# Swap by swap: a minibinder for 4a-hydroxytetrahydrobiopterin dehydratase

The target is 4a-hydroxytetrahydrobiopterin dehydratase from Candidatus Kaiserbacteria.

Target sequence: MKKKLSKKELDNELRSLTHSWKFNTAHTSITLTFDHIGYIDALILVSKLVVYAEVHQQSPIITLNRDKIKISILALDKVGLTKEIFNFARLIDRLPLSTVTKRR

Starting binder: SEEEELLRVLEALARSRSGVEIRLSGPDDDEEVPVSFAQLGYLAVLLLLVSESESDEKAKRIISEVIKRIRRAQQ

Every structure and outcome below is a computed prediction that has not been checked by measurement.

## Step 1: Leu13, Ser25 and Glu32

The binder takes phenylalanine in place of Leu13, methionine in place of Ser25 and leucine in place of Glu32. Leu13 touches target Ser47 and Val50, Ser25 pairs its backbone with target Leu64, and Glu32 meets target Thr63 and forms a salt bridge with Lys70.

Weaker binding is computed for the trio. No reliable pose emerges, so the lost salt bridge is only one possible cause. The starting binder remains the working design.

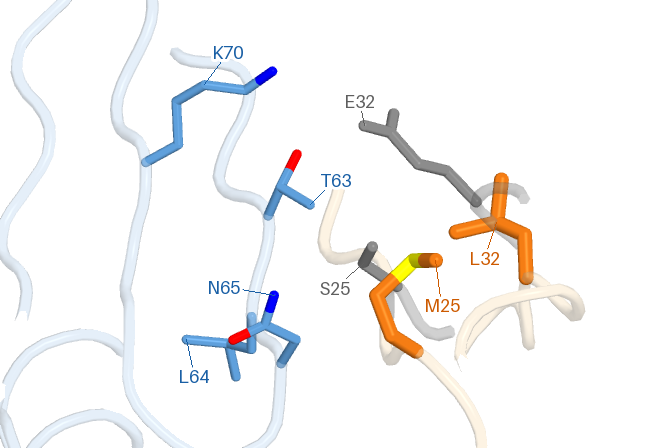
Methionine at 25 and leucine at 32 near target Thr63, Leu64, Asn65 and Lys70, with old side chains gray, new ones orange and target residues blue. These views use one predicted model apiece and draw its polar contacts as dashes; the text counts only contacts that most of the models share.

## Step 2: Glu2, Glu32 and Lys60

Lysine goes in place of Glu2, glutamine in place of Glu32 and isoleucine in place of Lys60. The glutamates form salt bridges with target Arg103 and Lys70 respectively, while Lys60 rests against target Tyr39 and Arg66.

Here the swaps keep predicted binding about steady. Lys2 pairs with target Asp41, Gln32 retains only target Thr63, and Ile60 only target Arg66. The new charge pair may offset the losses. None is kept.

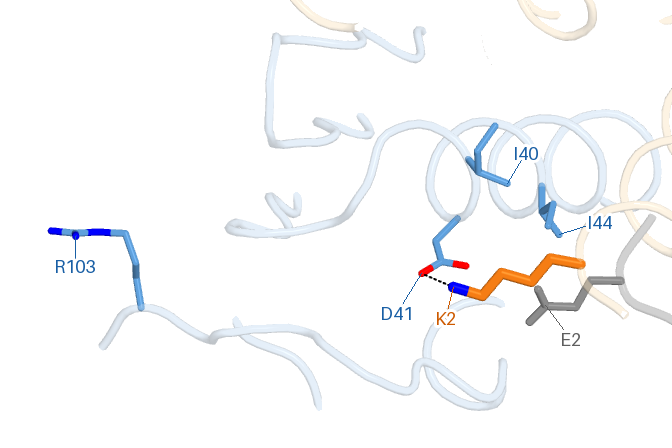
Lysine in place of Glu2, with target Ile40, Asp41, Ile44 and Arg103.

## Step 3: Ser25

Isoleucine stands in place of Ser25, a strand residue that holds target Leu64 through its backbone.

The swap makes the binder bind better in the model. Ile25 preserves that hydrogen bonding and adds contact with target Thr63 and Asn65. Its beta-branched side chain probably suits the strand while covering more target surface. It joins the working design.

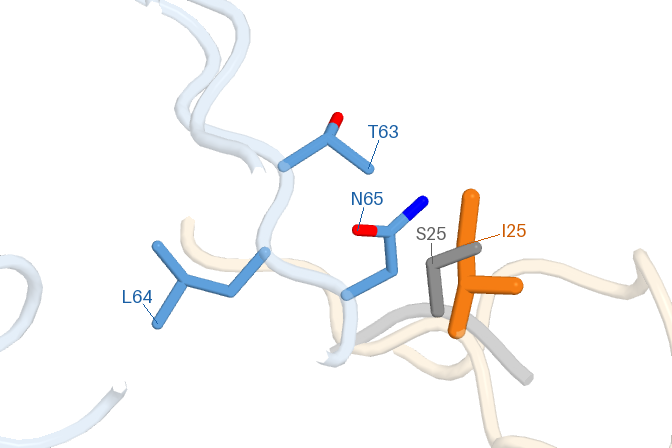
Isoleucine in place of Ser25, with target Thr63, Leu64 and Asn65.

## Step 4: Glu5 and Phe37

This step puts methionine in place of Glu5 and isoleucine in place of Phe37. In the working design, these helix residues touch target Ile44 and Val50 respectively.

The computed result is weaker binding, and both swaps are dropped. Without a dependable pose, the contacts cannot explain the loss.

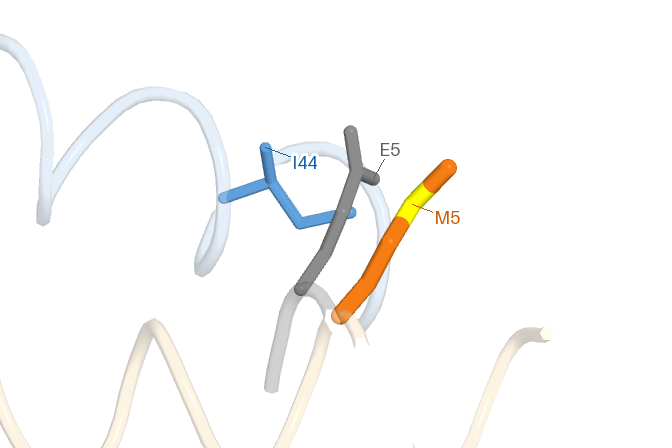
Methionine in place of Glu5, with target Ile44.

## Step 5: Phe37

Tyrosine goes in place of Phe37, whose ring reaches from the second helix to target Val50.

Here predicted binding holds roughly steady. Tyr37 also meets Val50, suggesting that the ring does the work and the hydroxyl adds little. Phe37 stays.

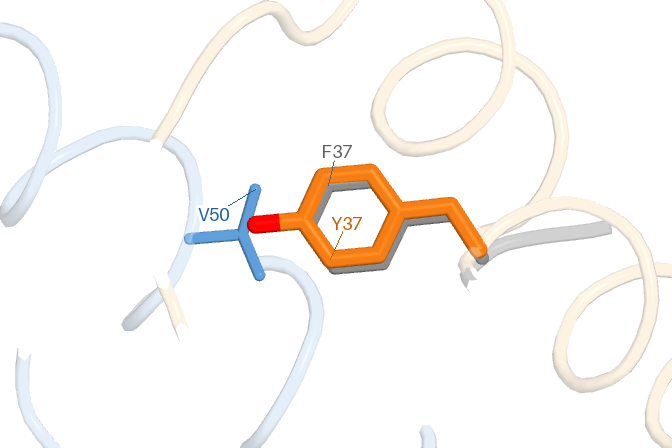
Tyrosine in place of Phe37, with target Val50.

## Step 6: Ile22, Arg23 and Phe37

The binder takes tryptophan in place of both Ile22 and Arg23, and asparagine in place of Phe37. Ile22 touches target Ile62, and Phe37 target Val50. Arg23 lies over target Ile61 and Thr63, pairing its backbone with Ile62 and Leu64.

Together they make the binder bind far worse in the model, with no trustworthy placement. Two bulky rings may crowd the paired strands, and polar asparagine may suit Val50 poorly. All are discarded.

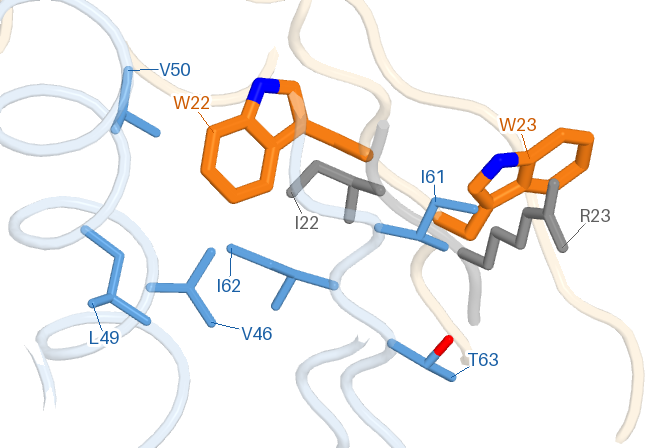
Tryptophans at binder positions 22 and 23, with target Val46, Leu49, Val50 and Ile61 through Thr63.

## Step 7: Glu2, Val20 and Leu43

Leucine goes in place of Glu2, threonine in place of Val20 and isoleucine in place of the binder's Leu43. Glu2 grazes target Ile40, Val20 sits against target Val50, Pro60 and Ile62, and Leu43 has no lasting target contact.

Much tighter binding is computed for this set. Leu2 and Thr20 retain their predecessors' partners, and Ile43 brushes target Leu43. Binder Ala12, Pro27 and Ala59 now reach target Ser47, Tyr39 and Ile40 respectively, while binder Leu47 leaves Tyr39. The binder may settle more snugly, though no single swap can take the credit. All three carry forward.

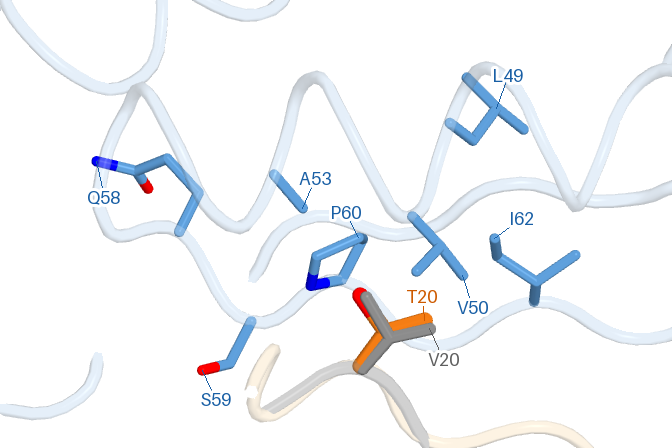
Threonine in place of Val20, among target residues including Val50, Pro60 and Ile62.

## Step 8: Gln39

Glycine stands in place of Gln39, a second-helix residue with no persistent target partner.

Here the swap sharply lowers predicted binding and leaves the pose uncertain. Glycine's flexibility may destabilize a helix that presents other residues to the target. Gln39 stays.

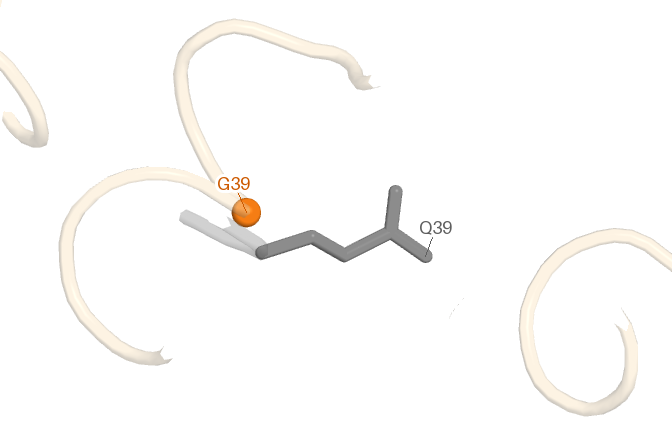
Glycine in place of Gln39, laid onto the earlier pose, with no target residue near enough to draw.

## Step 9: Leu2, Leu47 and Ile63

The swaps are isoleucine in place of Leu2, tyrosine in place of Leu47 and leucine in place of Ile63. Leu2 skims target Ile40, Leu47 skims target Ile40 and Leu43, and Ile63 leans on target Tyr39.

They are expected to make the binder bind much worse. No clear pose shows which is responsible, and none is adopted.

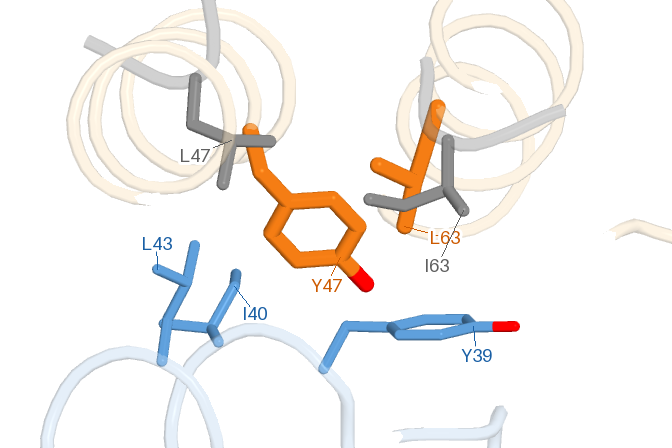
Tyrosine at 47 and leucine at 63, laid onto the earlier pose, with target Tyr39, Ile40 and Leu43.

## Step 10: Arg17

Isoleucine goes in place of Arg17, a loop residue whose backbone hydrogen-bonds to target Glu54.

Computed binding is far weaker, with no settled pose. A backbone bond still depends on the loop's shape, which a beta-branched side chain may distort. Arg17 stays.

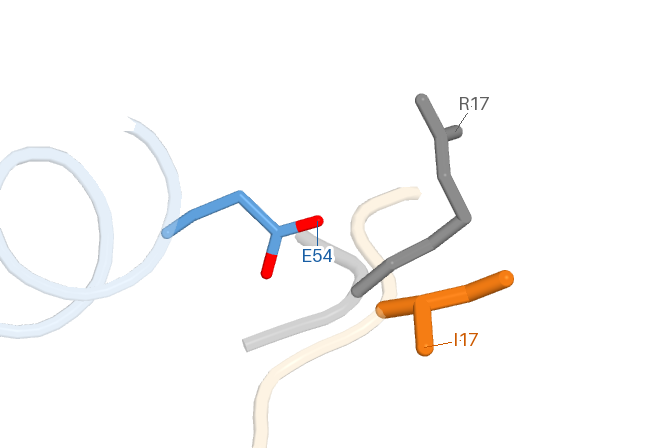
Isoleucine in place of Arg17, with target Glu54.

## Step 11: Lys58 and Val66

The third helix takes arginine in place of Lys58 and isoleucine in place of Val66. Neither old residue consistently meets the target.

Here the pair greatly lowers predicted binding and is dropped. The pose is unreliable, and the contacts do not explain why such conservative swaps cost so much.

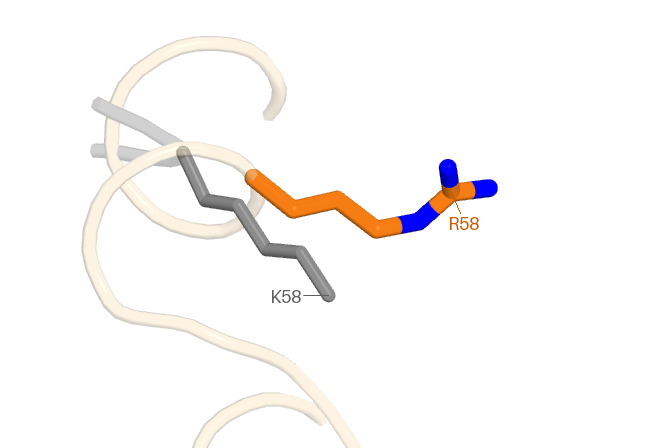
Arginine in place of Lys58, with no target residue near enough to draw.

## Step 12: Leu47

Tyrosine in place of Leu47 returns alone. The leucine lightly touches target Ile40 and Leu43.

This makes the binder bind far worse in the model. Tyr47 meets target Tyr39 and hydrogen-bonds to Arg66, but the pose shifts. Despite further gains elsewhere, binder Glu5 and Val9 lose target Ile44, and Val9 also loses target Leu43. The larger ring probably costs more in first-helix packing than its new contacts repay. Leu47 stays.

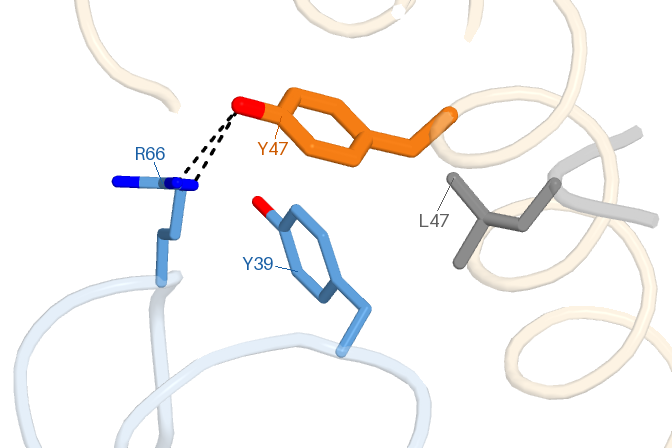
Tyrosine in place of Leu47, with target Tyr39 and Arg66 and the old binder laid onto the new pose.

## Step 13: Arg23 and Ile63

Leucine goes in place of both Arg23, which runs alongside target Ile61 through Leu64, and Ile63, which touches target Tyr39.

Much weaker binding is computed. Both leucines preserve the old contacts, but binder Ala12 loses target Ser47, and binder Ile25 and Pro27 lose target Tyr39. New contacts from binder Ala44 and Leu47 apparently fail to compensate. Neither swap is kept.

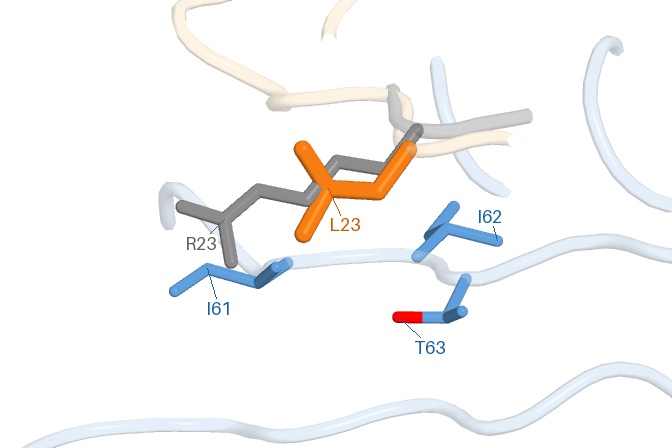
Leucine in place of Arg23, with target Ile61, Ile62 and Thr63.

## Step 14: Leu2

Asparagine stands in place of Leu2, which just reaches target Ile40 from the first helix.

Here the swap lowers predicted binding. Asn2 still grazes Ile40, but binder Pro27 and Ala59 lose the contacts gained in step 7. A nonpolar side chain may seat this end better against the hydrophobic isoleucine. Leu2 stays.

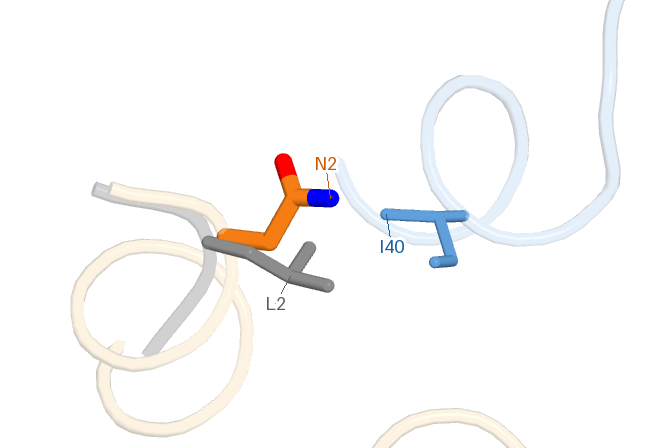
Asparagine in place of Leu2, with target Ile40.

## Step 15: Leu13

Alanine goes in place of Leu13, now in only glancing contact with target Val50.

The swap makes the binder bind much worse in the model, and its placement becomes doubtful. Leucine's bulk may brace the first helix within the binder, a role its slight target contact would not reveal. Leu13 stays.

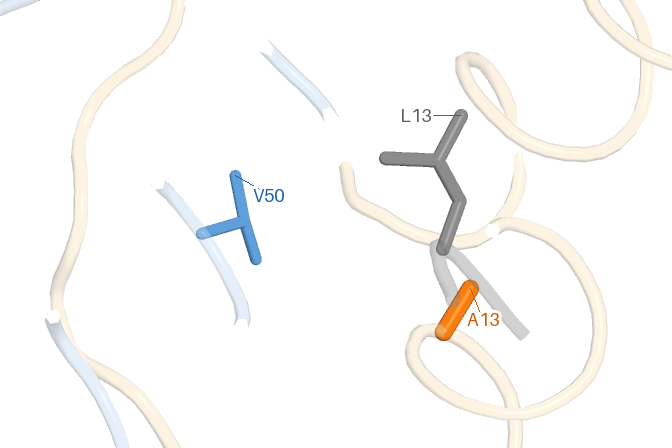
Alanine in place of Leu13, with target Val50.

## Step 16: Ala59

The third helix takes isoleucine in place of Ala59, which touches target Ile40.

Tighter binding is computed, although Ile59 has no lasting target contact. Binder Ser16 and Ser18 gain target Val50, while Ser16 loses its hydrogen bond to target Glu54, and binder Ile25 and Pro27 lose target Tyr39. The larger side chain may act through the binder's internal packing. Ile59 enters the working design.

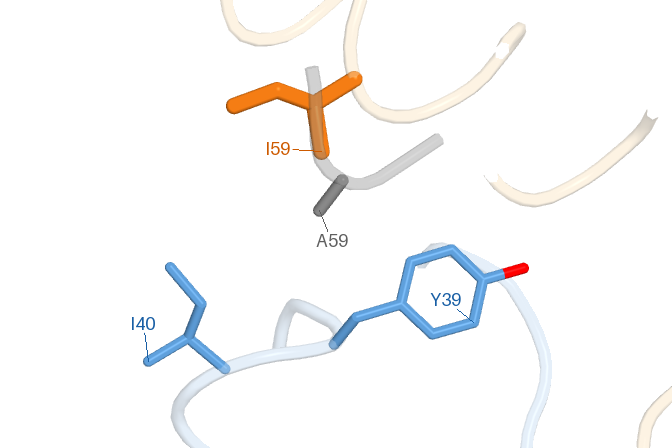
Isoleucine in place of Ala59, with target Tyr39 and Ile40.

## Step 17: Arg17 and Leu24

Isoleucine in place of Arg17 comes with tyrosine in place of Leu24. Arg17's backbone bonds to target Glu54, and Leu24 lies against target Leu64.

Here predicted binding falls steeply, with no credible pose. Ile17 alone is damaging in step 10, so the tyrosine's effect remains unknown. Both are dropped.

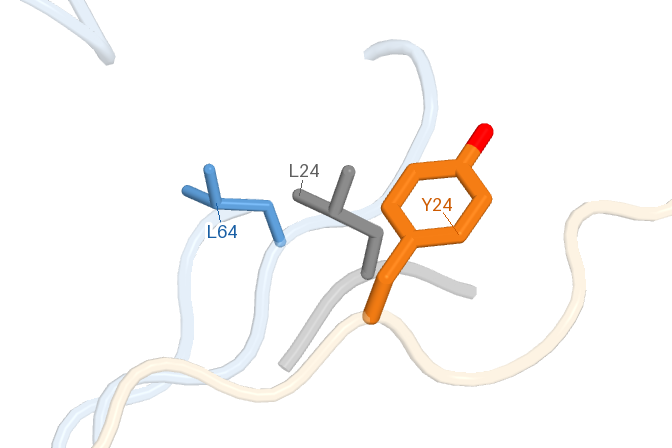
Tyrosine in place of Leu24, with target Leu64.

## Step 18: Glu5, Leu47 and Lys60

Alanine goes in place of Glu5, phenylalanine in place of Leu47 and arginine in place of Lys60. The old residues touch target Ile44, Ile40 and Arg66 respectively.

These swaps are predicted to make the binder bind far worse. The pose shifts: Ala5 meets target Val55, Phe47 meets target Tyr39 and Arg66, and Arg60 has no steady partner. Binder Leu2 loses target Ile40, and binder Val9 loses target Leu43 and Ile44. The resemblance to step 12 suggests that the ring at 47 contributes. None is kept.

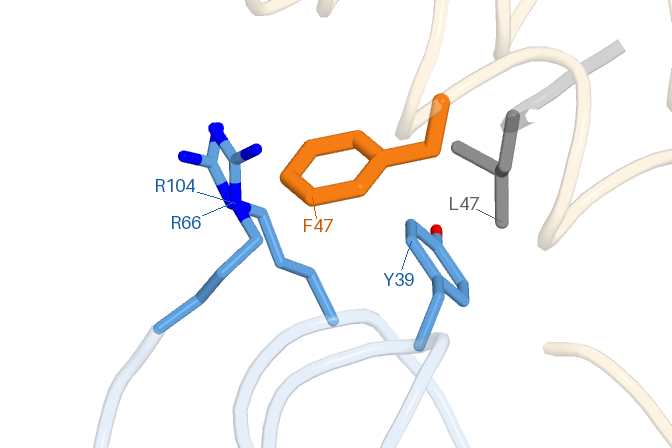
Phenylalanine in place of Leu47, with target Tyr39, Arg66 and Arg104 and the old binder laid onto the new pose.

## Step 19: Tyr42 and Ile62

The binder takes glutamate in place of Tyr42 and leucine in place of its own Ile62. Both are helix positions without steady target contact.

Computed binding is tighter, and both swaps carry forward. Neither new residue holds the target, so contacts offer no explanation. Glutamate and leucine both favor helices and may steady the fold.

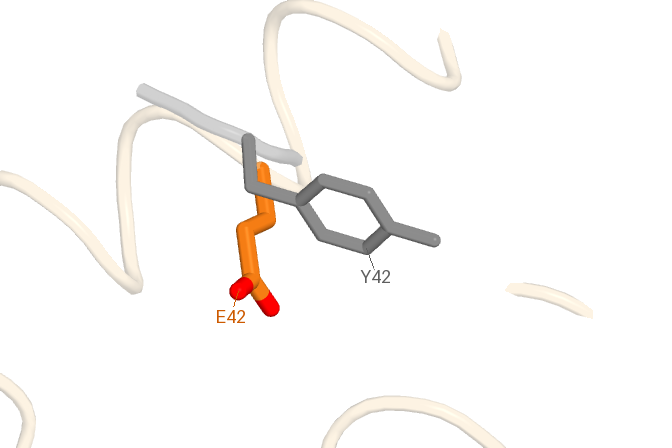
Glutamate in place of Tyr42, with no target residue near enough to draw.

## The resulting design

The best design combines the swaps from steps 3, 7, 16 and 19: Leu2, Thr20, Ile25, Glu42, Ile43, Ile59 and Leu62. It is predicted to bind far better than the starting binder, through a confidently modelled interface.

Final binder: SLEEELLRVLEALARSRSGTEIRLIGPDDDEEVPVSFAQLGEIAVLLLLVSESESDEKIKRLISEVIKRIRRAQQ

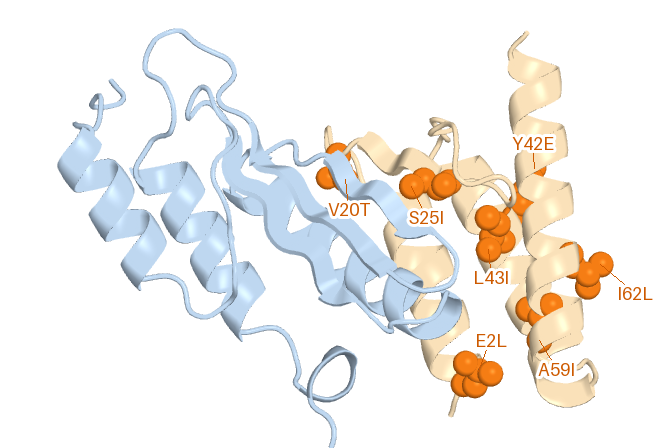
The whole final complex, with the target pale blue, the binder pale orange and side chains that differ from the start as orange spheres.

## What this target wants

The predictions favor a binder strand, Glu21 through Ile25, whose backbone pairs with target Pro60, Ile62 and Leu64. Aliphatic side chains at binder positions 22 and 24 meet nonpolar partners, and isoleucine outperforms serine at 25. Nearby, binder Glu32 supplies a negative charge for target Lys70.

The target's helix calls for mostly nonpolar cover. Binder Leu2 and Leu47 meet target Ile40, binder Val9 and Leu40 meet target Leu43, and binder Ile63 meets target Tyr39. Phenylalanine or tyrosine at binder position 37 serves against target Val50, alongside Thr20, while the backbone of binder Arg17 holds target Glu54.

The predictions disfavor an aromatic ring at binder position 47, isoleucine at 17, asparagine at 2, alanine at 13 and glycine at 39, and possibly tryptophans in the strand. They also reward attention to the helices behind the interface, where positions with little or no target contact can move predicted binding in either direction.